Biochemist: What surface does this nanobody cover on the HTH arsR-type domain-containing protein from Subtercola? Here are the sequences, numbered sequentially rather than by an antibody scheme.

Target: MVNPLAVFGISHVRIDILKALISNGEASVADLSDQLGMTRTGLIRHLLLLETQGIAYRRQTTHPRGSGPITYWHADLDEVSILIDSFRTILLEPTWC

Starting nanobody: QVQLVESGGGLVQAGGSLRLSCAASGSISSNRTMGWYRQAPGKQRELVAAILSNGTTLYADSVKGRFTISRDNAKNTVYLQMNSLKPGDTAVYYCNLKEKPDGTRDPYWGQGTQVTVSS

This is the structural model for those sequences.
């Protein structure tokens, strides 16, 4: 059994976050913290990095019970798919100058 | 505005089949990512299947080989063919449509349709 994350030195953390967003459809930082056992500060740092790269995005809404705004995070599945295709290209196509 | 109308749920015996439909209406971009999620009582919502803008399909491991997602772009309708149903497939199934954020258009969820698989 080959573990591609280990082979390529890819961190599990952002993968776990993306998988949770994909599986849940959307999630708050509180939801992700509960599901993944991560601190909210650590999650926010990774989510902001994913957002900068266009892989995740957020939508803020007003909490119905008056707790103030709540932010739901989403994985952009189309951009994830493009990223996977790009990774395949890096590995399989010759580099030419 | 986007509205999602789900249909096709119901009660079925184990080993049976159902076909869910989700029609999207309103002002939407063509070829948007659409999918099916399910939630059983006391359990977390989970992705069942999705069809991406480029036509790529995704499936949860628990349904691979039994469920098939498809789309009719002319009708903005996504389908979920569910075969070889098991009692563990019992859940409310929700349709979801993903739009990129623009401050006013965001993921849309249907009202849900109940699927009950009796043993």
């Amino acid at each position: 059994m080959v573990n591609p994350l280990a082979v390529f030195g890819i961190s599990h953390v952002r993968i776990d976050i993306l998988k949770a967003l994909i599986s849940n459809g959307e999630a708050s930082v509180a939801d992700l913290s509960d599901q993944l056992g991560m601190t909210r500060t650590g999650l926010i740092r990774h989510l902001l990095l994913l957002e900068t790269q266009g892989i995740a995005y957020r939508r803020q809404t007003t909490h119905p019970r008056g707790s103030g705004p709540i932010t739901y995070w989403h994985a952009d599945l189309d951009e994830v798919s493009i990223l996977i295709d790009s990774f395949r290209t890096i590995l399989l196509e010759p580099t030419w100058c | 505005q986007v509205q999602l109308v789900e249909s096709g749920g119901g009660l079925v015996q184990a080993g049976g089949s159902l076909r869910l439909s989700c029609a999207a209406s309103g002002s939407i971009s063509s070829n948007r990512t659409m999918g099916w999620y399910r939630q059983a009582p006391g359990k977390q919502r989970e992705l069942v299947a999705a069809i991406l803008s480029n036509g790529t399909t995704l499936y949860a491991d628990s349904v691979k080989g039994r469920f098939t997602i498809s789309r009719d772009n002319a009708k903005n309708t996504v389908y979920l063919q569910m075969n070889s149903l098991k009692p563990g497939d019992t859940a409310v199934y929700y349709c979801n449509l993903k739009e990129k954020p623009d401050g006013t258009r965001d993921p849309y969820w249907g009202q849900g349709t109940q699927v009950t698989v009796s043993s």

Structural biologist: The nanobody's framework lies against target residues S23 to E26, CDR3 covers strand residues Y57, R59 and H74, and CDR1 and CDR2 meet helical L77 and D78. Every structure and binding outcome here is computed from a modeled interface, not measured.

Biochemist: With that nanobody as the baseline, what about K to Y at position 100? This CDR3 lysine only grazes the target's E79.

Structural biologist: Predicted affinity falls, and the design has no reliable placement. The lysine's positive charge may matter near this acidic stretch.

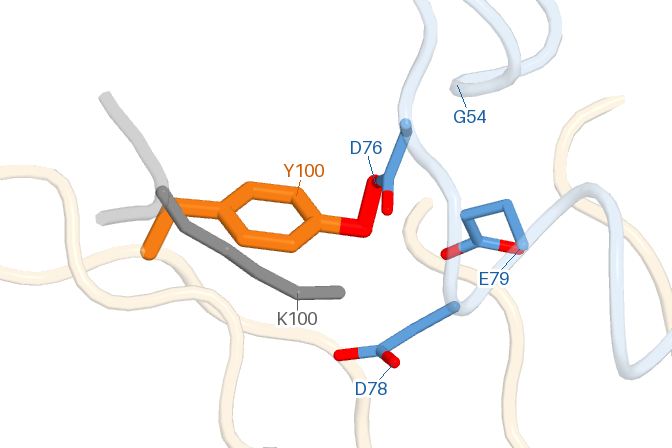
K to Y at position 100 near target D76, D78 and E79, with the old side chain gray, the new one orange and target residues blue. These views use one predicted model apiece and draw its polar contacts as dashes; the text counts only contacts that most of the models share.

Biochemist: And T to I at position 104, where CDR3 brushes the target's R59?

Structural biologist: It scores level with the baseline, which stays. Isoleucine also just skims R59, so the position seems peripheral.

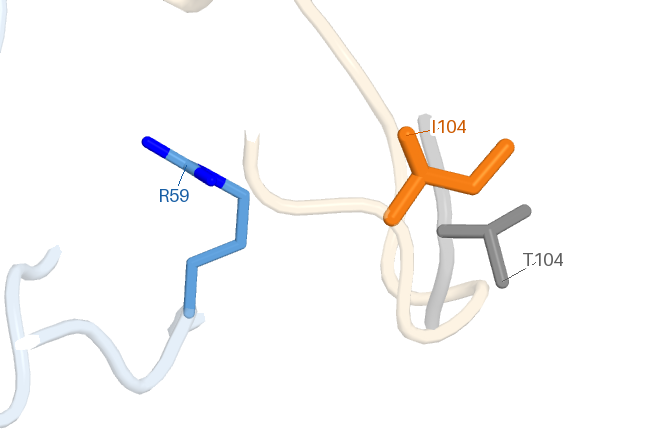
T to I at position 104, beside target R59.

Biochemist: In CDR2, L52 rests against the target's L77. What does L to D at position 52 do?

Structural biologist: The design scores below the baseline, with an uncertain binding arrangement. Aspartate probably loses a hydrophobic contact while bringing negative charge near the target's D78.

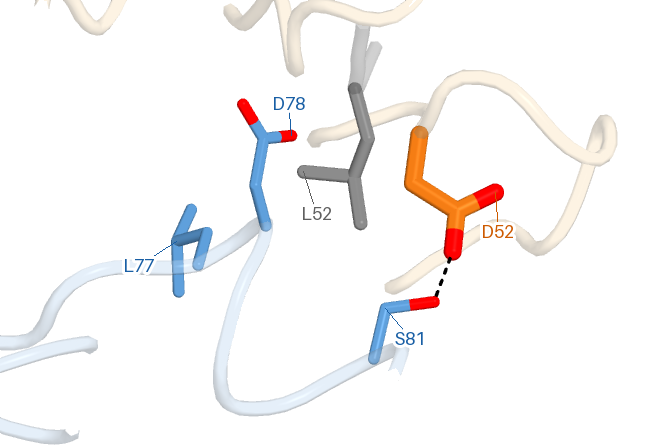
L to D at position 52, near target L77, D78 and S81.

Biochemist: How about L to Y at position 52, against the same L77?

Structural biologist: Predicted affinity falls again, and no dependable pose emerges. A large, flat ring may fit there less well than leucine.

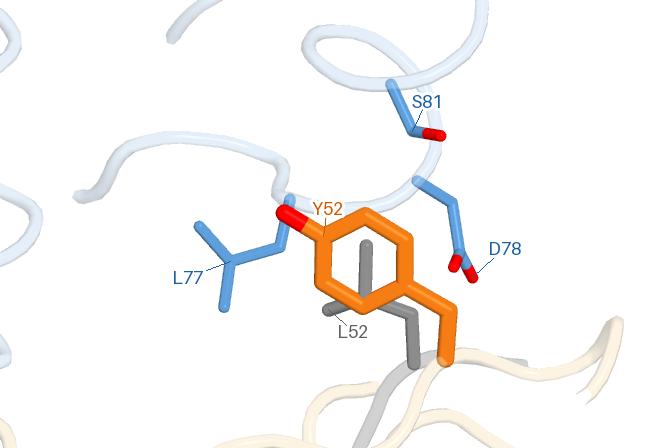
L to Y at position 52, near target L77, D78 and S81.

Biochemist: CDR3's D106 lies against the target's R59 in a salt bridge. What follows from D to F at position 106?

Structural biologist: That scores below the baseline, and the model cannot place it with confidence. Phenylalanine cannot pair with arginine's charge, a plausible cost.

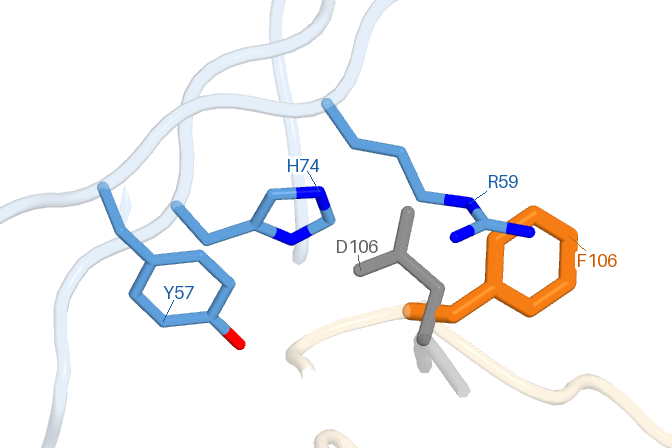
D to F at position 106, laid onto the earlier design's pose, near target Y57, R59 and H74.

Biochemist: What about P to Y at position 101? That CDR3 proline leans on the target's Y57.

Structural biologist: Predicted affinity holds about steady, so we keep the baseline. The tyrosine finds no consistent partner, suggesting the proline's contact contributes little.

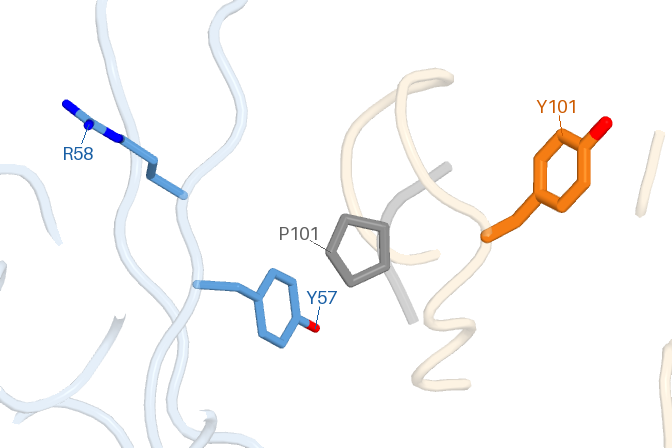
P to Y at position 101, near target Y57 and R58.

Biochemist: And P to L at position 107, where CDR3 touches the target's H74?

Structural biologist: Predicted affinity rises, and this becomes the baseline. Leucine reaches both E26 and H74, probably filling the space between them better. The binder's K98 trades its hydrogen bond to the G25 backbone for one to the A75 backbone and settles against D76. Its R105 gains a hydrogen bond to Y57, while D106 loses the R59 salt bridge, so that pairing appears dispensable here.

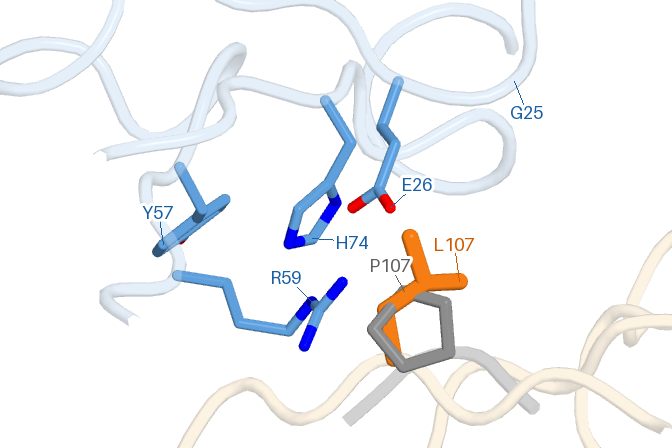
P to L at position 107, near target E26, Y57, R59 and H74.

Biochemist: In CDR1, T33 contacts the target's L77 and hydrogen-bonds to D78. What does T to N at position 33 give?

Structural biologist: It scores below the new baseline. Asparagine keeps the D78 bond but loses L77, perhaps for want of threonine's methyl group. Elsewhere, the binder's L47 stops nestling against S23, S53 loses its backbone bond to D78, and K98 switches from A75 back to G25.

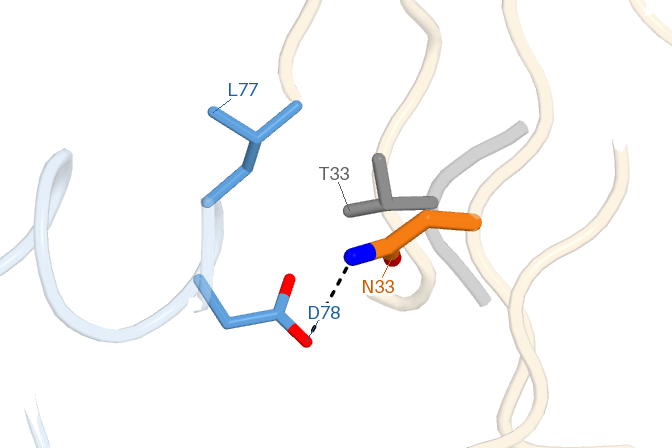
T to N at position 33, beside target L77 and D78.

Biochemist: CDR3's K98 lies against the target's H74 and D76, hydrogen-bonding to H74 and the A75 backbone. What about K to L at position 98?

Structural biologist: Predicted affinity falls sharply, with no trustworthy pose. Leucine's side chain cannot hydrogen-bond, so it likely leaves those polar groups unsatisfied.

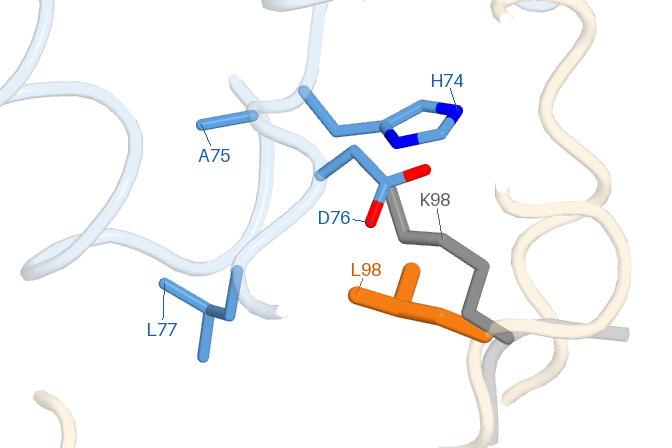
K to L at position 98, laid onto the earlier design's pose, near target H74, A75, D76 and L77.

Biochemist: And K to Q at position 98, replacing that same lysine along H74 to D76?

Structural biologist: This design scores far above the baseline and replaces it. Glutamine hydrogen-bonds to the target backbone at A75 and L77. Its amide can both donate and accept, whereas lysine's amine only donates, which probably suits exposed backbone better.

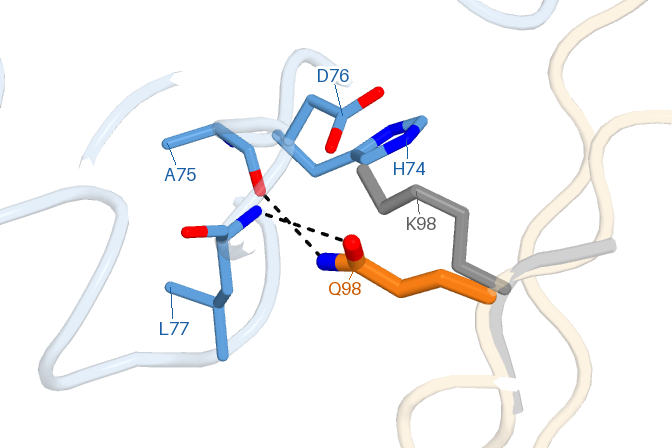
K to Q at position 98, near target H74, A75, D76 and L77.

Biochemist: With Q98 in place, T33 still meets L77 and bonds to D78. How does T to N at position 33 fare now?

Structural biologist: Predicted affinity falls here too. Asparagine only skims the target's D76, L77 and D78, apparently unable to match threonine's close fit.

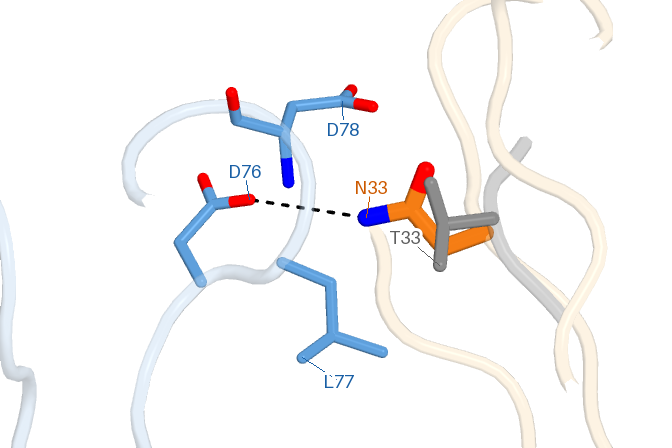
T to N at position 33, near target D76, L77 and D78.

Biochemist: What about Q to V at position 98, where glutamine bonds to the A75 and L77 backbone?

Structural biologist: The design scores below the baseline. Valine makes no lasting target contact, presumably because it is short and, like leucine, nonpolar.

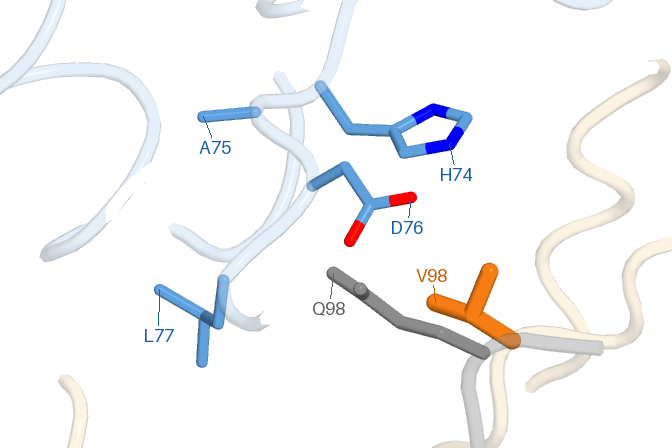
Q to V at position 98, near target H74, A75, D76 and L77.

Biochemist: CDR2's S53 hydrogen-bonds to the target's D78 through both backbone and side chain. And S to Q at position 53?

Structural biologist: Predicted affinity is essentially unchanged, and serine stays. Glutamine keeps the backbone bond and lies against D78, which may offset the lost hydroxyl bond.

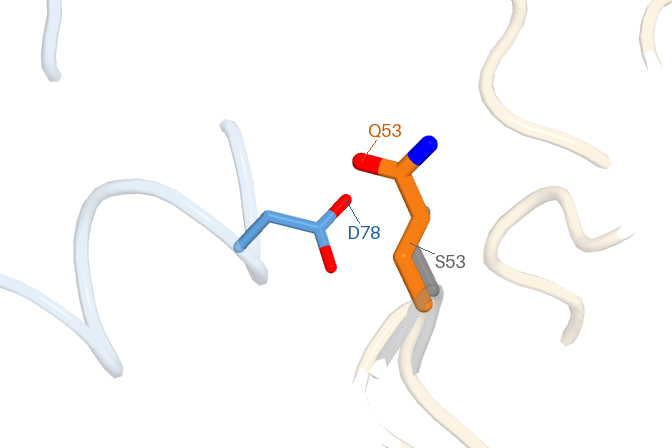
S to Q at position 53, beside target D78.

Biochemist: How does L to F at position 52 affect the hydrophobic contact with the target's L77?

Structural biologist: It scores below the baseline, although phenylalanine touches both L77 and S81, and the binder's K100 gains a salt bridge to E79. Those contacts don't explain the drop. Since tyrosine also fared worse, leucine's shape may simply fit better than a ring.

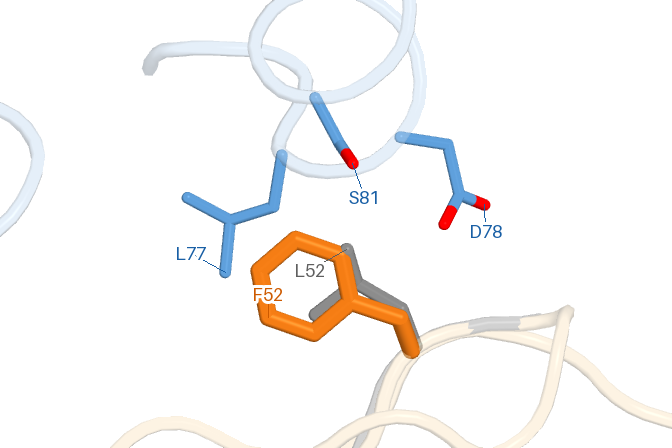
L to F at position 52, near target L77, D78 and S81.

Biochemist: L107 spans the target's E26 and H74. What happens with L to V at position 107?

Structural biologist: Predicted affinity falls. Valine contacts Y57, R59 and H74 but misses E26. The binder's Q98 gains a bond to Y57 and loses the one to A75, while framework Q44 loses its contact with Q35 and R45 its bond to the E26 backbone. Like proline, valine may lack the reach to bridge the site.

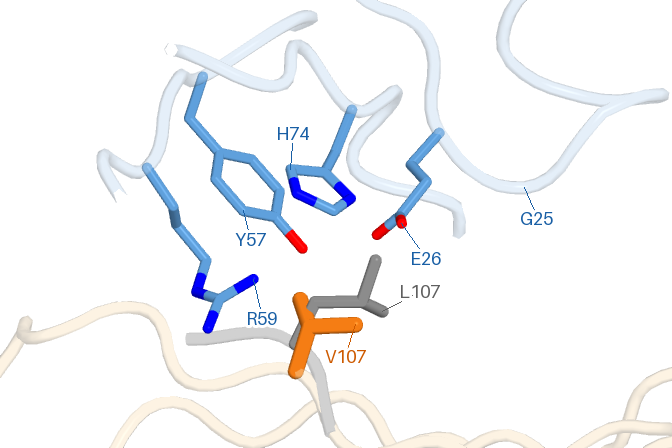
L to V at position 107, near target E26, Y57, R59 and H74.

Biochemist: And T to S at position 33, given threonine's hold on the target's L77 and D78?

Structural biologist: The design scores below the baseline. Serine bonds to D78 through its backbone and loses L77, though the binder's K100 gains an E79 salt bridge. As with asparagine, the missing methyl group is a likely cause.

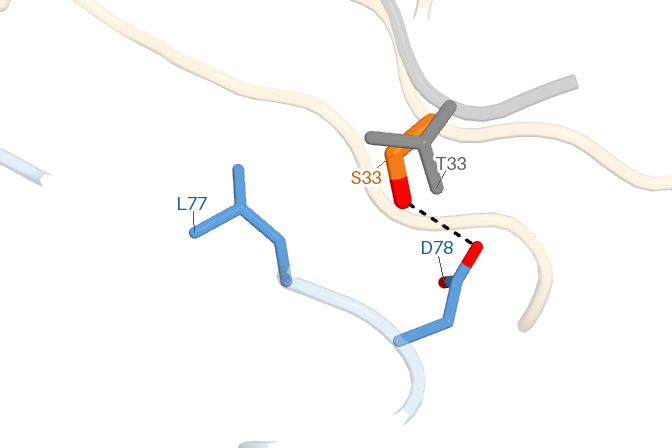
T to S at position 33, beside target L77 and D78.

Biochemist: Which design comes out best overall?

Structural biologist: The one carrying two substitutions, P to L at position 107 and K to Q at position 98. It scores far above the start, and its predicted interface is moderately confident.

Final nanobody: QVQLVESGGGLVQAGGSLRLSCAASGSISSNRTMGWYRQAPGKQRELVAAILSNGTTLYADSVKGRFTISRDNAKNTVYLQMNSLKPGDTAVYYCNLQEKPDGTRDLYWGQGTQVTVSS

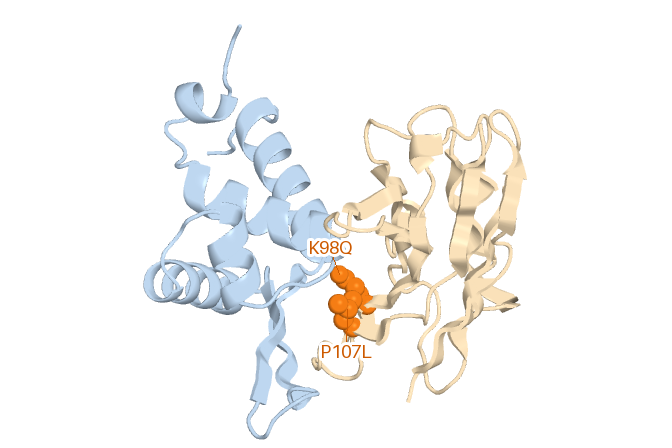
The whole final complex, with the target pale blue, the binder pale orange and the side chains that differ from the start as orange spheres.

Biochemist: So what does this target want from a binder?

Structural biologist: The predictions favor glutamine at binder position 98 to bond with the A75 and L77 backbone, and leucine at 107 to span E26 and H74. Around the target's L77 and D78, they favor T33, with its methyl and hydroxyl, and aliphatic L52, while 53 accepts serine or glutamine.

In the final model, the binder's K100 forms salt bridges with D76 and D78, and R105 pairs with D76 and bonds to Y57. Framework Y37, R45, L47 and W109 cover the target's S23 to E26, though none was varied.

Positions 101 and 104 tolerate the substitutions tried. The predictions argue against leucine or valine at 98, aspartate or aromatic rings at 52, asparagine or serine at 33, valine at 107, tyrosine at 100 and phenylalanine at 106.